Reading a two-helix minibinder against a DUF4145 domain-containing protein, edit by edit

The target is a DUF4145 domain-containing protein from Mycobacteriales.

Target sequence: MRGDQLQWHPSVTETASYPDVPGHIAEAATEAYECDSDQHYRAAIMLARAVIEATAKDKGITTGTLYDKIEALATAGLIRAMIRDAAHGVRELGNEMAHGDFVDPISAEESQLVIRLMGEILNDVYQSPAAVAQAQQAAQARRQGGQQ

Starting binder sequence: SRIAALRAELAELEPKLRRTQARIEAMQQDMFENGQSDESDRDRKRELREFARLEKAYLRVAAELRAEEERERNQ

Modelled complex:
């Protein structure tokens, strides 16, 4: 049983939409998601890696391999340790893609994992901090309205 | 033979796939270093579509080769 039938999915657009993410990064993430849904799994993984690289660059991490960039994101506190560990698993999958035979297809499960990880990275780096800031602003507004 | 023809097709597609992959990776690196423009974005998307087309062709031929090899074994 897959989610395309179950109606508990938000709209496909919301899943492919990345609010609070810089526009050029969000657009690349949407493209990666669309490649996965079109069963173009190598392209999906390639784009997801580009999203991770662009995210690192946006946060001032501009040098090194993808390994180094994932580590730097984690060291900067921008992604949780669990997300860093998962990102390295995905990086290893991407390395297999770059070195491996094209006869060995990328599975839907591998592609979906990479897309999910990309979403988790964007959530940790952009979306959760934006939600926290919004909650803090709402709490501040209530204090001001209630007077000190 | 059919198997030999299919293997030749894969051998022809593989360097095209690797060249397209390398171009996309270079474009991604350039985007990270120098930013993105409407033109560079269109070029990258074109290469991504080409890569997807080549991969589909490769997998289709690989599946046909596997089926042909199985048929020959089962004669």
């Amino acid at each position: 049983m897959r989610g395309d039938q179950l109606q508990w999915h938000p709209s496909v657009t919301e899943t492919a939409s990345y609010p609070d993410v810089p526009g050029h990064i969000a657009e690349a993430a949407t493209e990666a998601y669309e490649c996965d849904s079109d069963q173009h799994y190598r392209a999906a993984i390639m784009l997801a890696r580009a999203v991770i690289e662009a995210t690192a660059k946006d946060k001032g991490i501009t040098t090194g391999t993808l390994y180094d960039k994932i580590e730097a994101l984690a060291t900067a506190g921008l992604i949780r340790a669990m997300i860093r560990d998962a990102a390295h698993g995905v990086r290893e999958l991407g390395n297999e893609m770059a070195h491996g035979d094209f006869v060995d297809p990328i599975s839907a499960e591998e592609s979906q994992l990479v897309i999910r990880l990309m979403g988790e990275i964007l959530n940790d780096v952009y979306q959760s901090p934006a939600a926290v800031a919004q909650a803090q602003q709402a709490a501040q507004a209530r204090r001001q309205g209630g007077q000190q | 033979s059919r198997i030999a023809a299919l293997r030749a097709e894969l051998a022809e597609l593989e360097p095209k796939l690797r060249r397209t992959q390398a171009r996309i990776e270079a474009m991604q690196q350039d985007m990270f270093e120098n930013g993105q423009s409407d033109e560079s974005d269109r070029d990258r998307k074109r290469e991504l579509r080409e890569f997807a087309r080549l991969e589909k062709a490769y997998l289709r031929v690989a599946a046909e080769l596997r089926a042909e090899e199985e048929r020959e074994r089962n004669q």

Every structure, contact and outcome below is computed, not measured; the effects are what a prediction model expects, and real binding may differ.

1. Q: The first design changes one residue in helix 2 of the binder, F51Y. Is the F51Y variant a weaker or stronger partner for the target than its parent, the best design so far? A: Apparently neither; the predicted binding is about the same, so the parent stays and F51 is kept. In the parent, F51 nestles against the target's R42, A43, M46 and F102. Y51 still covers R42, A43 and M46 but loses F102, and the binder's K45 drops its salt bridge with the target's E27. Tyrosine is phenylalanine plus a hydroxyl, so the likely reason for the small effect is that the aromatic ring, which does most of the covering, is still there.

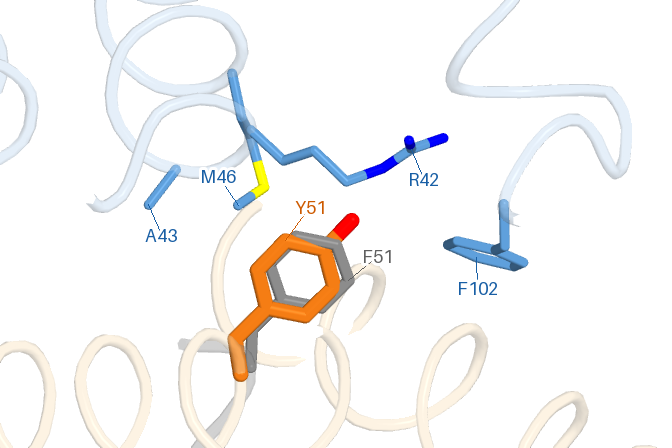
Close-up of F51Y with the target's R42, A43, M46 and F102; the old side chain is gray, the new one orange and the target's residues blue. These views use one predicted model apiece and draw its polar contacts as dashes; the text goes by what most predictions agree on, which may be fewer bonds.

2. Q: L17 sits in helix 1 of the binder. Does L17E strengthen how the binder holds onto the target? A: No, binding is predicted to get weaker, and L17 stays. The parent's leucine rests against the target's F102, one greasy side chain on another. With E17 the model doesn't settle on a reliable arrangement, so there are no new contacts to read. A plausible reason is that glutamate brings a negative charge to a spot where the partner is a nonpolar ring, which offers that charge nothing to pair with.

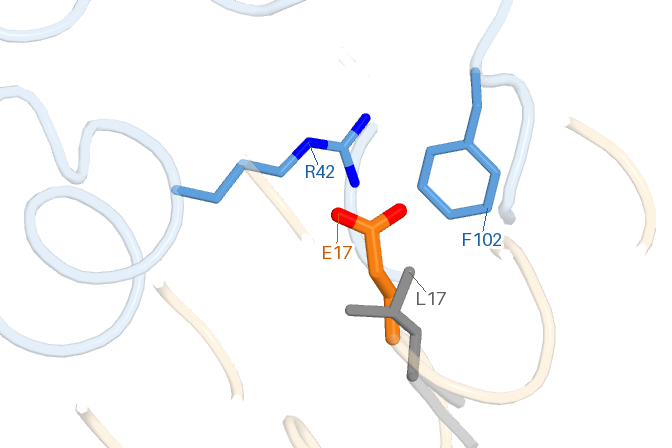
Close-up of L17E with the target's R42 and F102.

3. Q: E55 lies in helix 2 of the binder, facing the target's R42. How would E55Q change the binder's engagement with the target? A: It is predicted to weaken engagement, so E55 is kept. In the parent, E55 lies along R42 and forms a salt bridge with it, negative against positive. Glutamine is nearly the same size but carries no charge, so it can't make that salt bridge. That loss probably explains the result, though the variant's own interface is too uncertain to show what Q55 does instead.

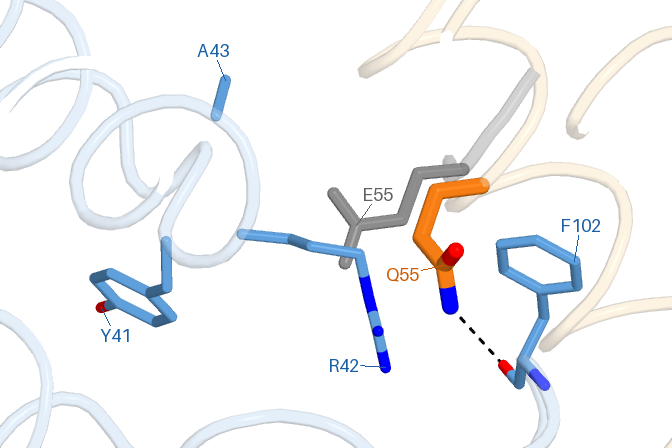
Close-up of E55Q with the target's Y41, R42, A43 and F102.

4. Q: F32 is near the end of helix 1 of the binder. Is the F32I variant a weaker or stronger partner for the target? A: Stronger, it appears, and by a large predicted margin; I32 is carried forward. F32 touches the target's A50, E53 and A54, while I32 touches A28 and A50. The whole pose shifts as well. M31 now meets A28 and L47, and Q28 hydrogen-bonds through its side chain to the backbone of A43. Some contacts go: K45 loses its salt bridge with E27, L48 leaves L47, and D41 no longer sits near the like-charged E27. Perhaps the smaller isoleucine lets the helix settle differently against the small alanines, but with so much moving at once, that is only an inference.

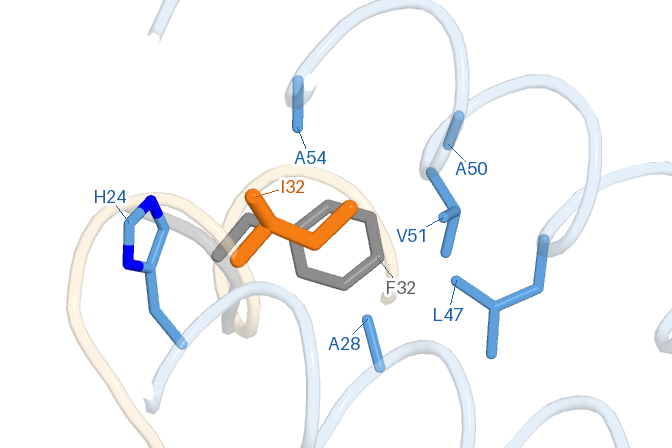
Close-up of F32I, the old binder laid onto the new pose, with the target's H24, A28, L47, A50, V51 and A54.

5. Q: A52 is in helix 2 of the binder, close to the target's H40. Does A52N strengthen how the binder holds onto the target? A: Yes, it is predicted to strengthen binding, and N52 joins I32 in the parent. Alanine is so short that it only grazes H40, whereas N52 lies firmly against it. The likely gain is reach, together with a polar group that suits a polar histidine. Elsewhere the picture is mixed: E25 now meets M46 and Q28 meets A50, but Q28 gives up its hydrogen bond to the backbone of A43 and its contact with L47, M31 leaves A28, and E14 comes near the like-charged D101.

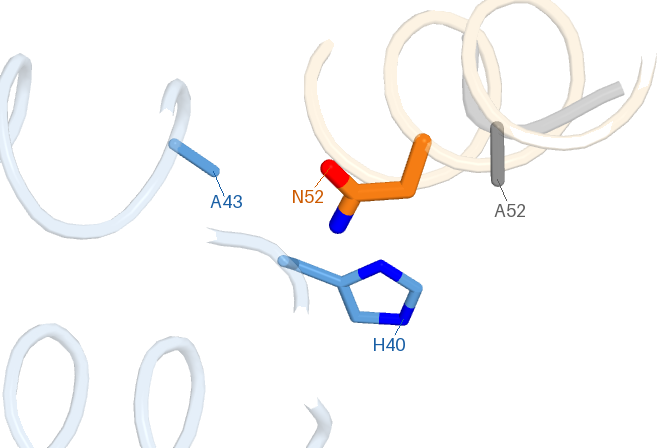
Close-up of A52N with the target's H40 and A43.

6. Q: Back at position 17 in helix 1, the next edit keeps the side chain nonpolar but makes it bigger. How would L17F change the binder's engagement with the target? A: It is predicted to weaken engagement, so L17 stays. The parent's L17 lies on F102; F17 lies on V103 instead. Nearby, E14 loses its contact with F102, and I32 loses E53, while Q28 picks up L47. As phenylalanine is also greasy, polarity can't be the trouble here. Its larger ring may simply not fit the place leucine fills beside F102.

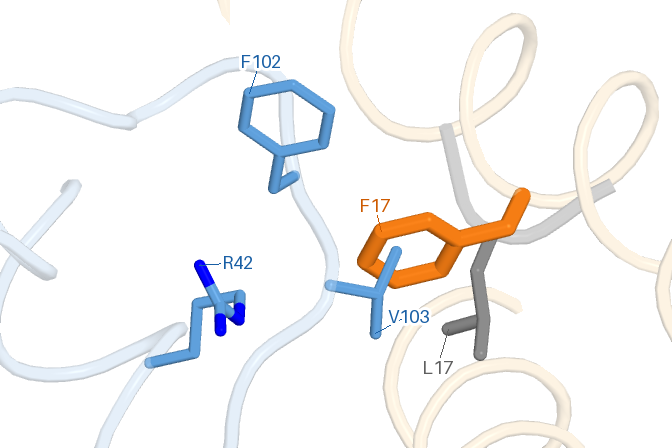
Close-up of L17F with the target's R42, F102 and V103.

7. Q: E25 is in the middle of helix 1, against the target's M46. Is the E25P variant a weaker or stronger partner for the target? A: Weaker, it appears, and by a large predicted margin; E25 is kept. The local contact survives, since P25 still touches M46, and Q21 and F51 even gain F102 and A43. The losses are further along the helix, where the backbones of I32 and E33 both give up hydrogen bonds to the target's K57, and I32 leaves E53. Proline lacks the backbone hydrogen a helix normally uses and tends to disrupt one, so the likely harm is to the helix itself rather than to the contact at 25.

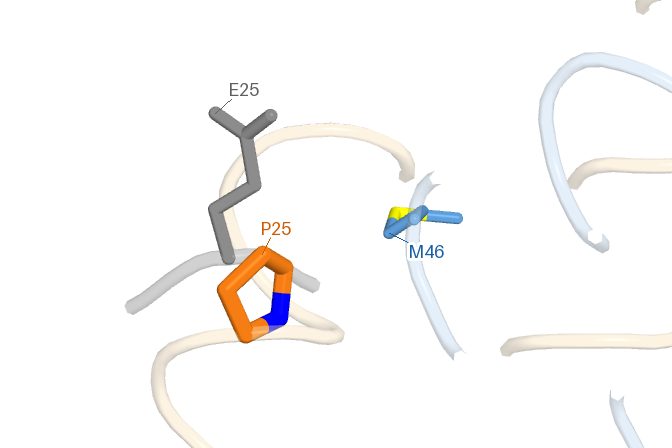
Close-up of E25P with the target's M46.

8. Q: E14, in helix 1, touches the target's F102 but also sits near D101, another negative charge. Does E14W strengthen how the binder holds onto the target? A: No, binding is predicted to get much weaker, and E14 stays. On paper the edit looks reasonable, as W14 still covers F102 and the like-charge clash with D101 is gone. Q36 even gains a hydrogen bond to E27. Against that, R18 loses F102 and I32 loses E53. Tryptophan's bulk may crowd its neighbors, but these contacts don't really account for so large a drop.

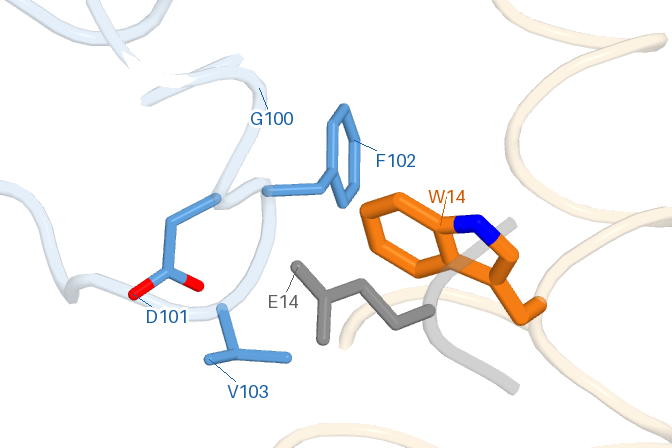
Close-up of E14W with the target's G100, D101, F102 and V103.

9. Q: Y58 is in helix 2, against the target's F102 and V103. How would Y58L change the binder's engagement with the target? A: It is predicted to strengthen engagement, and L58 is carried forward with I32 and N52. L58 touches the same two residues as Y58 did. What changes is around it: L10 and A62 now reach V103, and Q21 reaches F102, while F51 lets go of F102. A likely reason is that leucine, smaller than tyrosine and without its hydroxyl, suits this nonpolar patch and leaves room for neighbors to close in.

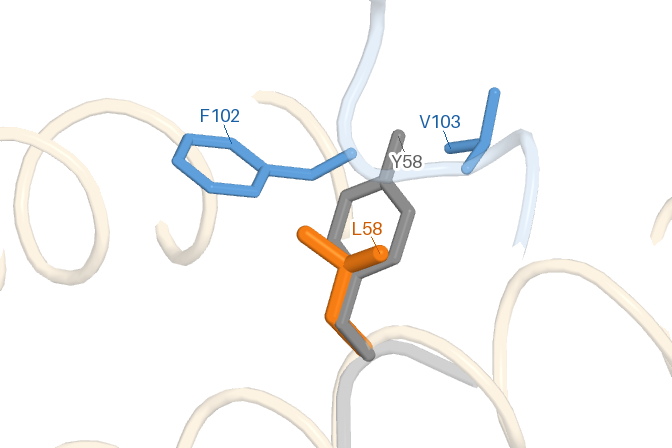
Close-up of Y58L with the target's F102 and V103.

10. Q: Four edits now arrive together, R18K + I32L in helix 1 and R44F + E55R in helix 2. Is this variant a weaker or stronger partner for the target? A: Weaker, it appears, and by a large predicted margin; none of the four is kept. In the parent, R18 hydrogen-bonds to the backbone of A98 and G100 and covers F102, I32 fills in against A50, E53, A54 and K57, R44 forms a salt bridge with E31, and E55 forms one with R42. The variant's interface can't be read with confidence. R44F removes a charge that pairs with E31, and E55R sets positive against positive at R42, so lost charge pairing is a fair suspicion, but the design can't say which edit does the damage.

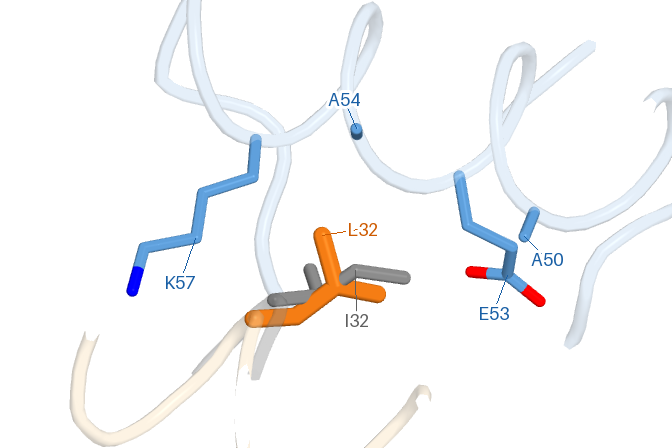
Close-up of I32L, the variant laid onto the earlier design's pose, with the target's A50, E53, A54 and K57.

11. Q: Another group of four, E9R + Q28L + E33D in helix 1 and R60A in helix 2. Does it strengthen how the binder holds onto the target? A: Yes, it is predicted to strengthen binding, and all four are carried forward. Positions 9 and 60 have no steady contact with the target before or after. D33 keeps the backbone hydrogen bond to K57 that E33 made. The clearest change is at 28, where glutamine touches only A50 but leucine covers M46, L47 and A50. M31 also gains H24 and A54, and Q36 gains H24, while I32 loses K57. A greasy side chain suits that nonpolar trio, so Q28L may well contribute, though the four edits share the credit.

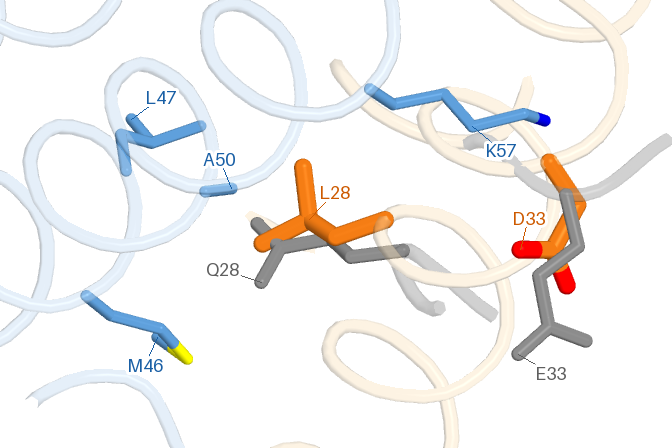
Close-up of Q28L and E33D with the target's M46, L47, A50 and K57.

12. Q: M31 lies late in helix 1, touching the target's H24 and A54. How would M31F change the binder's engagement with the target? A: It is predicted to leave engagement about unchanged, so the parent keeps M31. F31 covers more, adding A28 and A50 to H24 and A54, and R18 gains a hydrogen bond to the backbone of G100. In exchange, L28 leaves L47, I32 leaves A54, and K45 loses its salt bridge with E27. The gains and losses may roughly cancel, with one nonpolar side chain standing in for another.

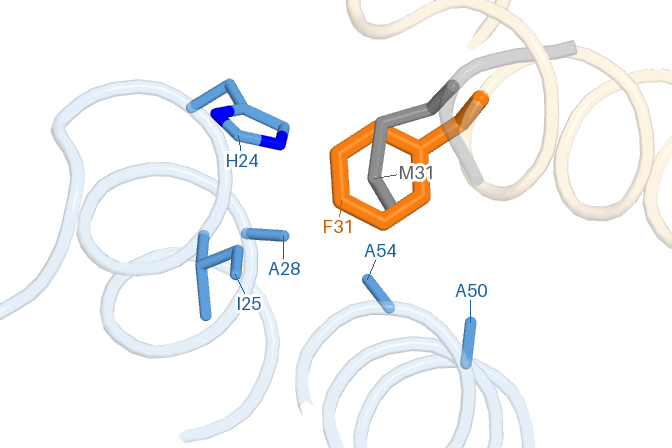
Close-up of M31F with the target's H24, I25, A28, A50 and A54.

13. Q: L59 is in helix 2, resting on the target's V103 and P105. Is the L59Q variant a weaker or stronger partner for the target? A: Apparently neither; predicted binding stays about level, and L59 remains. Q59 still touches P105 but leaves V103, and its side chain makes a hydrogen bond to the backbone of F102. It seems likely that the new polar contact makes up for the lost greasy one.

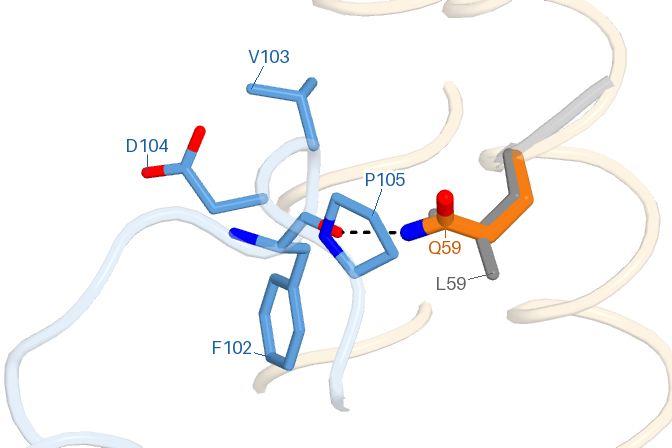
Close-up of L59Q with the target's F102, V103, D104 and P105.

14. Q: Four more edits come together, L10N + L28F in helix 1 and L48T + R66S in helix 2. Does this variant strengthen how the binder holds onto the target? A: No, binding is predicted to get much weaker, and all four are dropped. F28 covers the same M46, L47 and A50 as L28. Elsewhere contact thins out: N10 has only a faint touch on V103, where L10 sat firmly, T48 loses L47 for slight brushes with C35 and A43, and S66 loses a light touch on V103. M31 also leaves H24 and A54. Swapping two leucines for smaller or more polar side chains probably costs greasy contact, but the edits can't be judged separately.

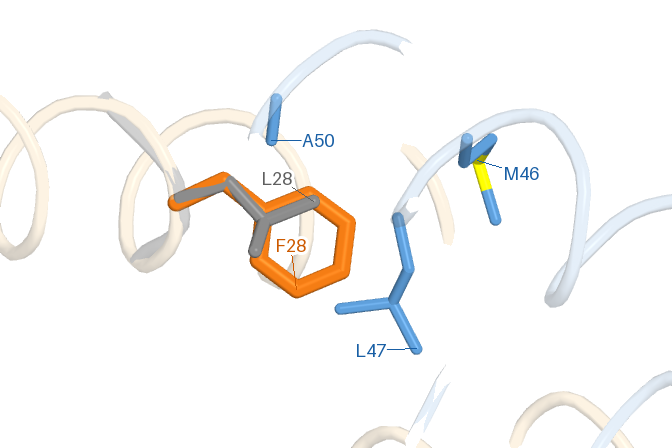
Close-up of L28F with the target's M46, L47 and A50.

15. Q: Position 51 in helix 2 returns, this time without a ring. How would F51I change the binder's engagement with the target? A: It is predicted to weaken engagement, so F51 stays. F51 covers R42, A43 and M46, but I51 reaches only R42. Q21 gains a hydrogen bond to R42 and I32 regains K57, yet M31 leaves H24 and A54, and Q21 leaves F102. Isoleucine is nonpolar too, so what is missing is probably the breadth of the aromatic ring, which tyrosine kept.

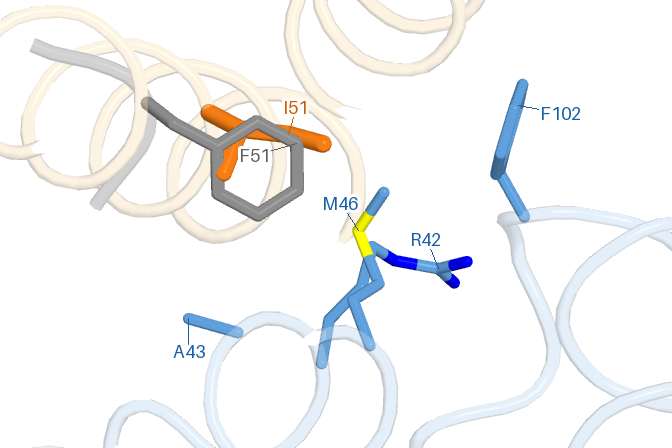
Close-up of F51I with the target's R42, A43, M46 and F102.

16. Q: Q21 is in helix 1, against the target's F102. Is the Q21Y variant a weaker or stronger partner for the target? A: Apparently neither; predicted binding is about the same, and Q21 is kept. Y21 holds F102 and adds M46, as a larger side chain might. Why the extra contact brings no predicted gain isn't clear from the contacts.

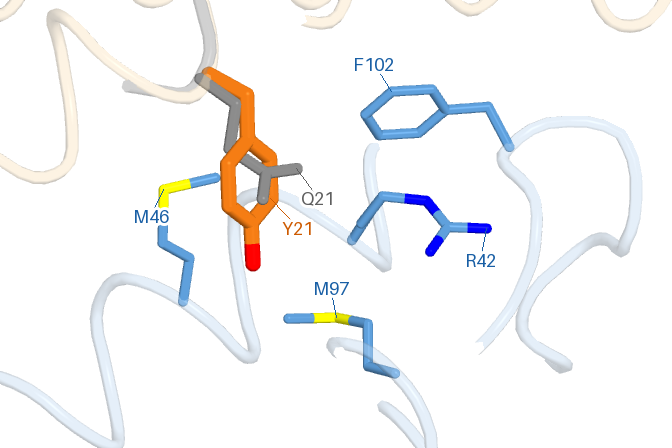
Close-up of Q21Y with the target's R42, M46, M97 and F102.

17. Q: Position 28 in helix 1 is now edited alone. Does L28E strengthen how the binder holds onto the target? A: No, binding is predicted to get weaker, and L28 stays. E28 touches the same M46, L47 and A50 as leucine, so the number of neighbors isn't the issue. More likely it is their character, since a negative charge gains little from three nonpolar side chains. M31 also loses H24 and A54, and Q36 loses H24, while I32 regains its backbone hydrogen bond to K57.

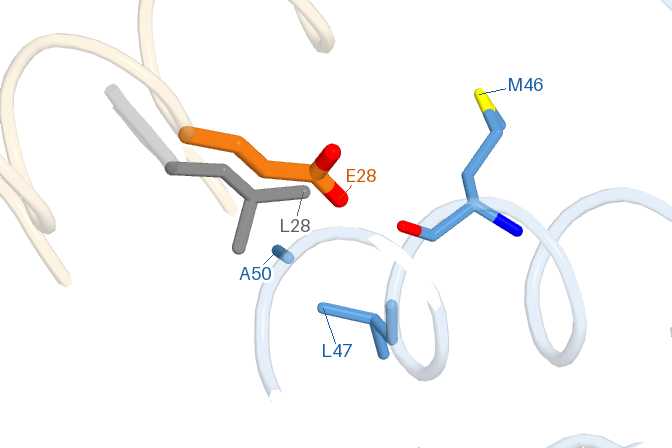
Close-up of L28E with the target's M46, L47 and A50.

The best design overall is the parent of that last edit. It carries F32I + A52N + Y58L + E9R + Q28L + E33D + R60A, and is predicted to bind far more strongly than the starting binder.

Final binder sequence: SRIAALRARLAELEPKLRRTQARIEAMLQDMIDNGQSDESDRDRKRELREFNRLEKALLAVAAELRAEEERERNQ

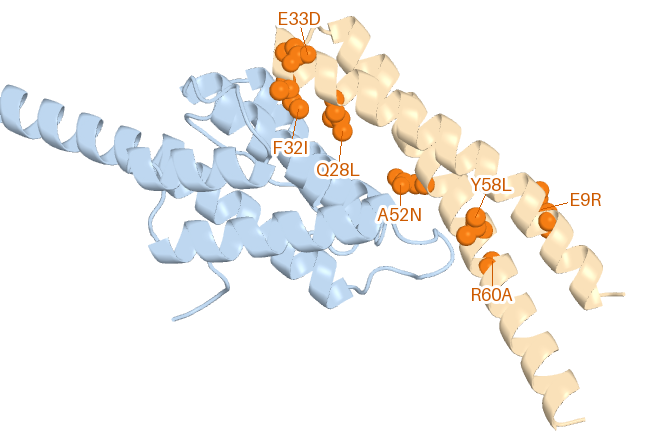
The whole final complex, target pale blue and binder pale orange, with the side chains that differ from the start shown as orange spheres.

What does this target want from a binder? The predictions favor greasy side chains of the right size along helix 1. Leucine at 17 suits F102, where both a charge and a larger ring are predicted to do worse. Leucine at 28 suits M46, L47 and A50, and glutamate there is predicted to be weaker; its first gain came in a group, so its share is unsure. Isoleucine at 32 is favored over phenylalanine beside A50, while leucine there was tried only in company.

In helix 2, position 51 favors an aromatic ring over R42, A43 and M46, with phenylalanine and tyrosine about equal. Position 58 favors leucine against F102 and V103, and position 52 favors asparagine, which reaches H40 better than alanine. Position 55 wants a negative charge to pair with R42. R44 and K45 offer positive charges to E31 and E27, a sensible match, though no edit tests either alone.

Some positions look forgiving: 21, 31 and 59 each accepted the one swap tried with little predicted change. What to avoid is proline at 25 in the middle of helix 1, tryptophan at 14, and charges facing the nonpolar patches. A final caution is that more contacts don't always mean a better prediction, so ask whether each side chain's size and charge suit its neighbors.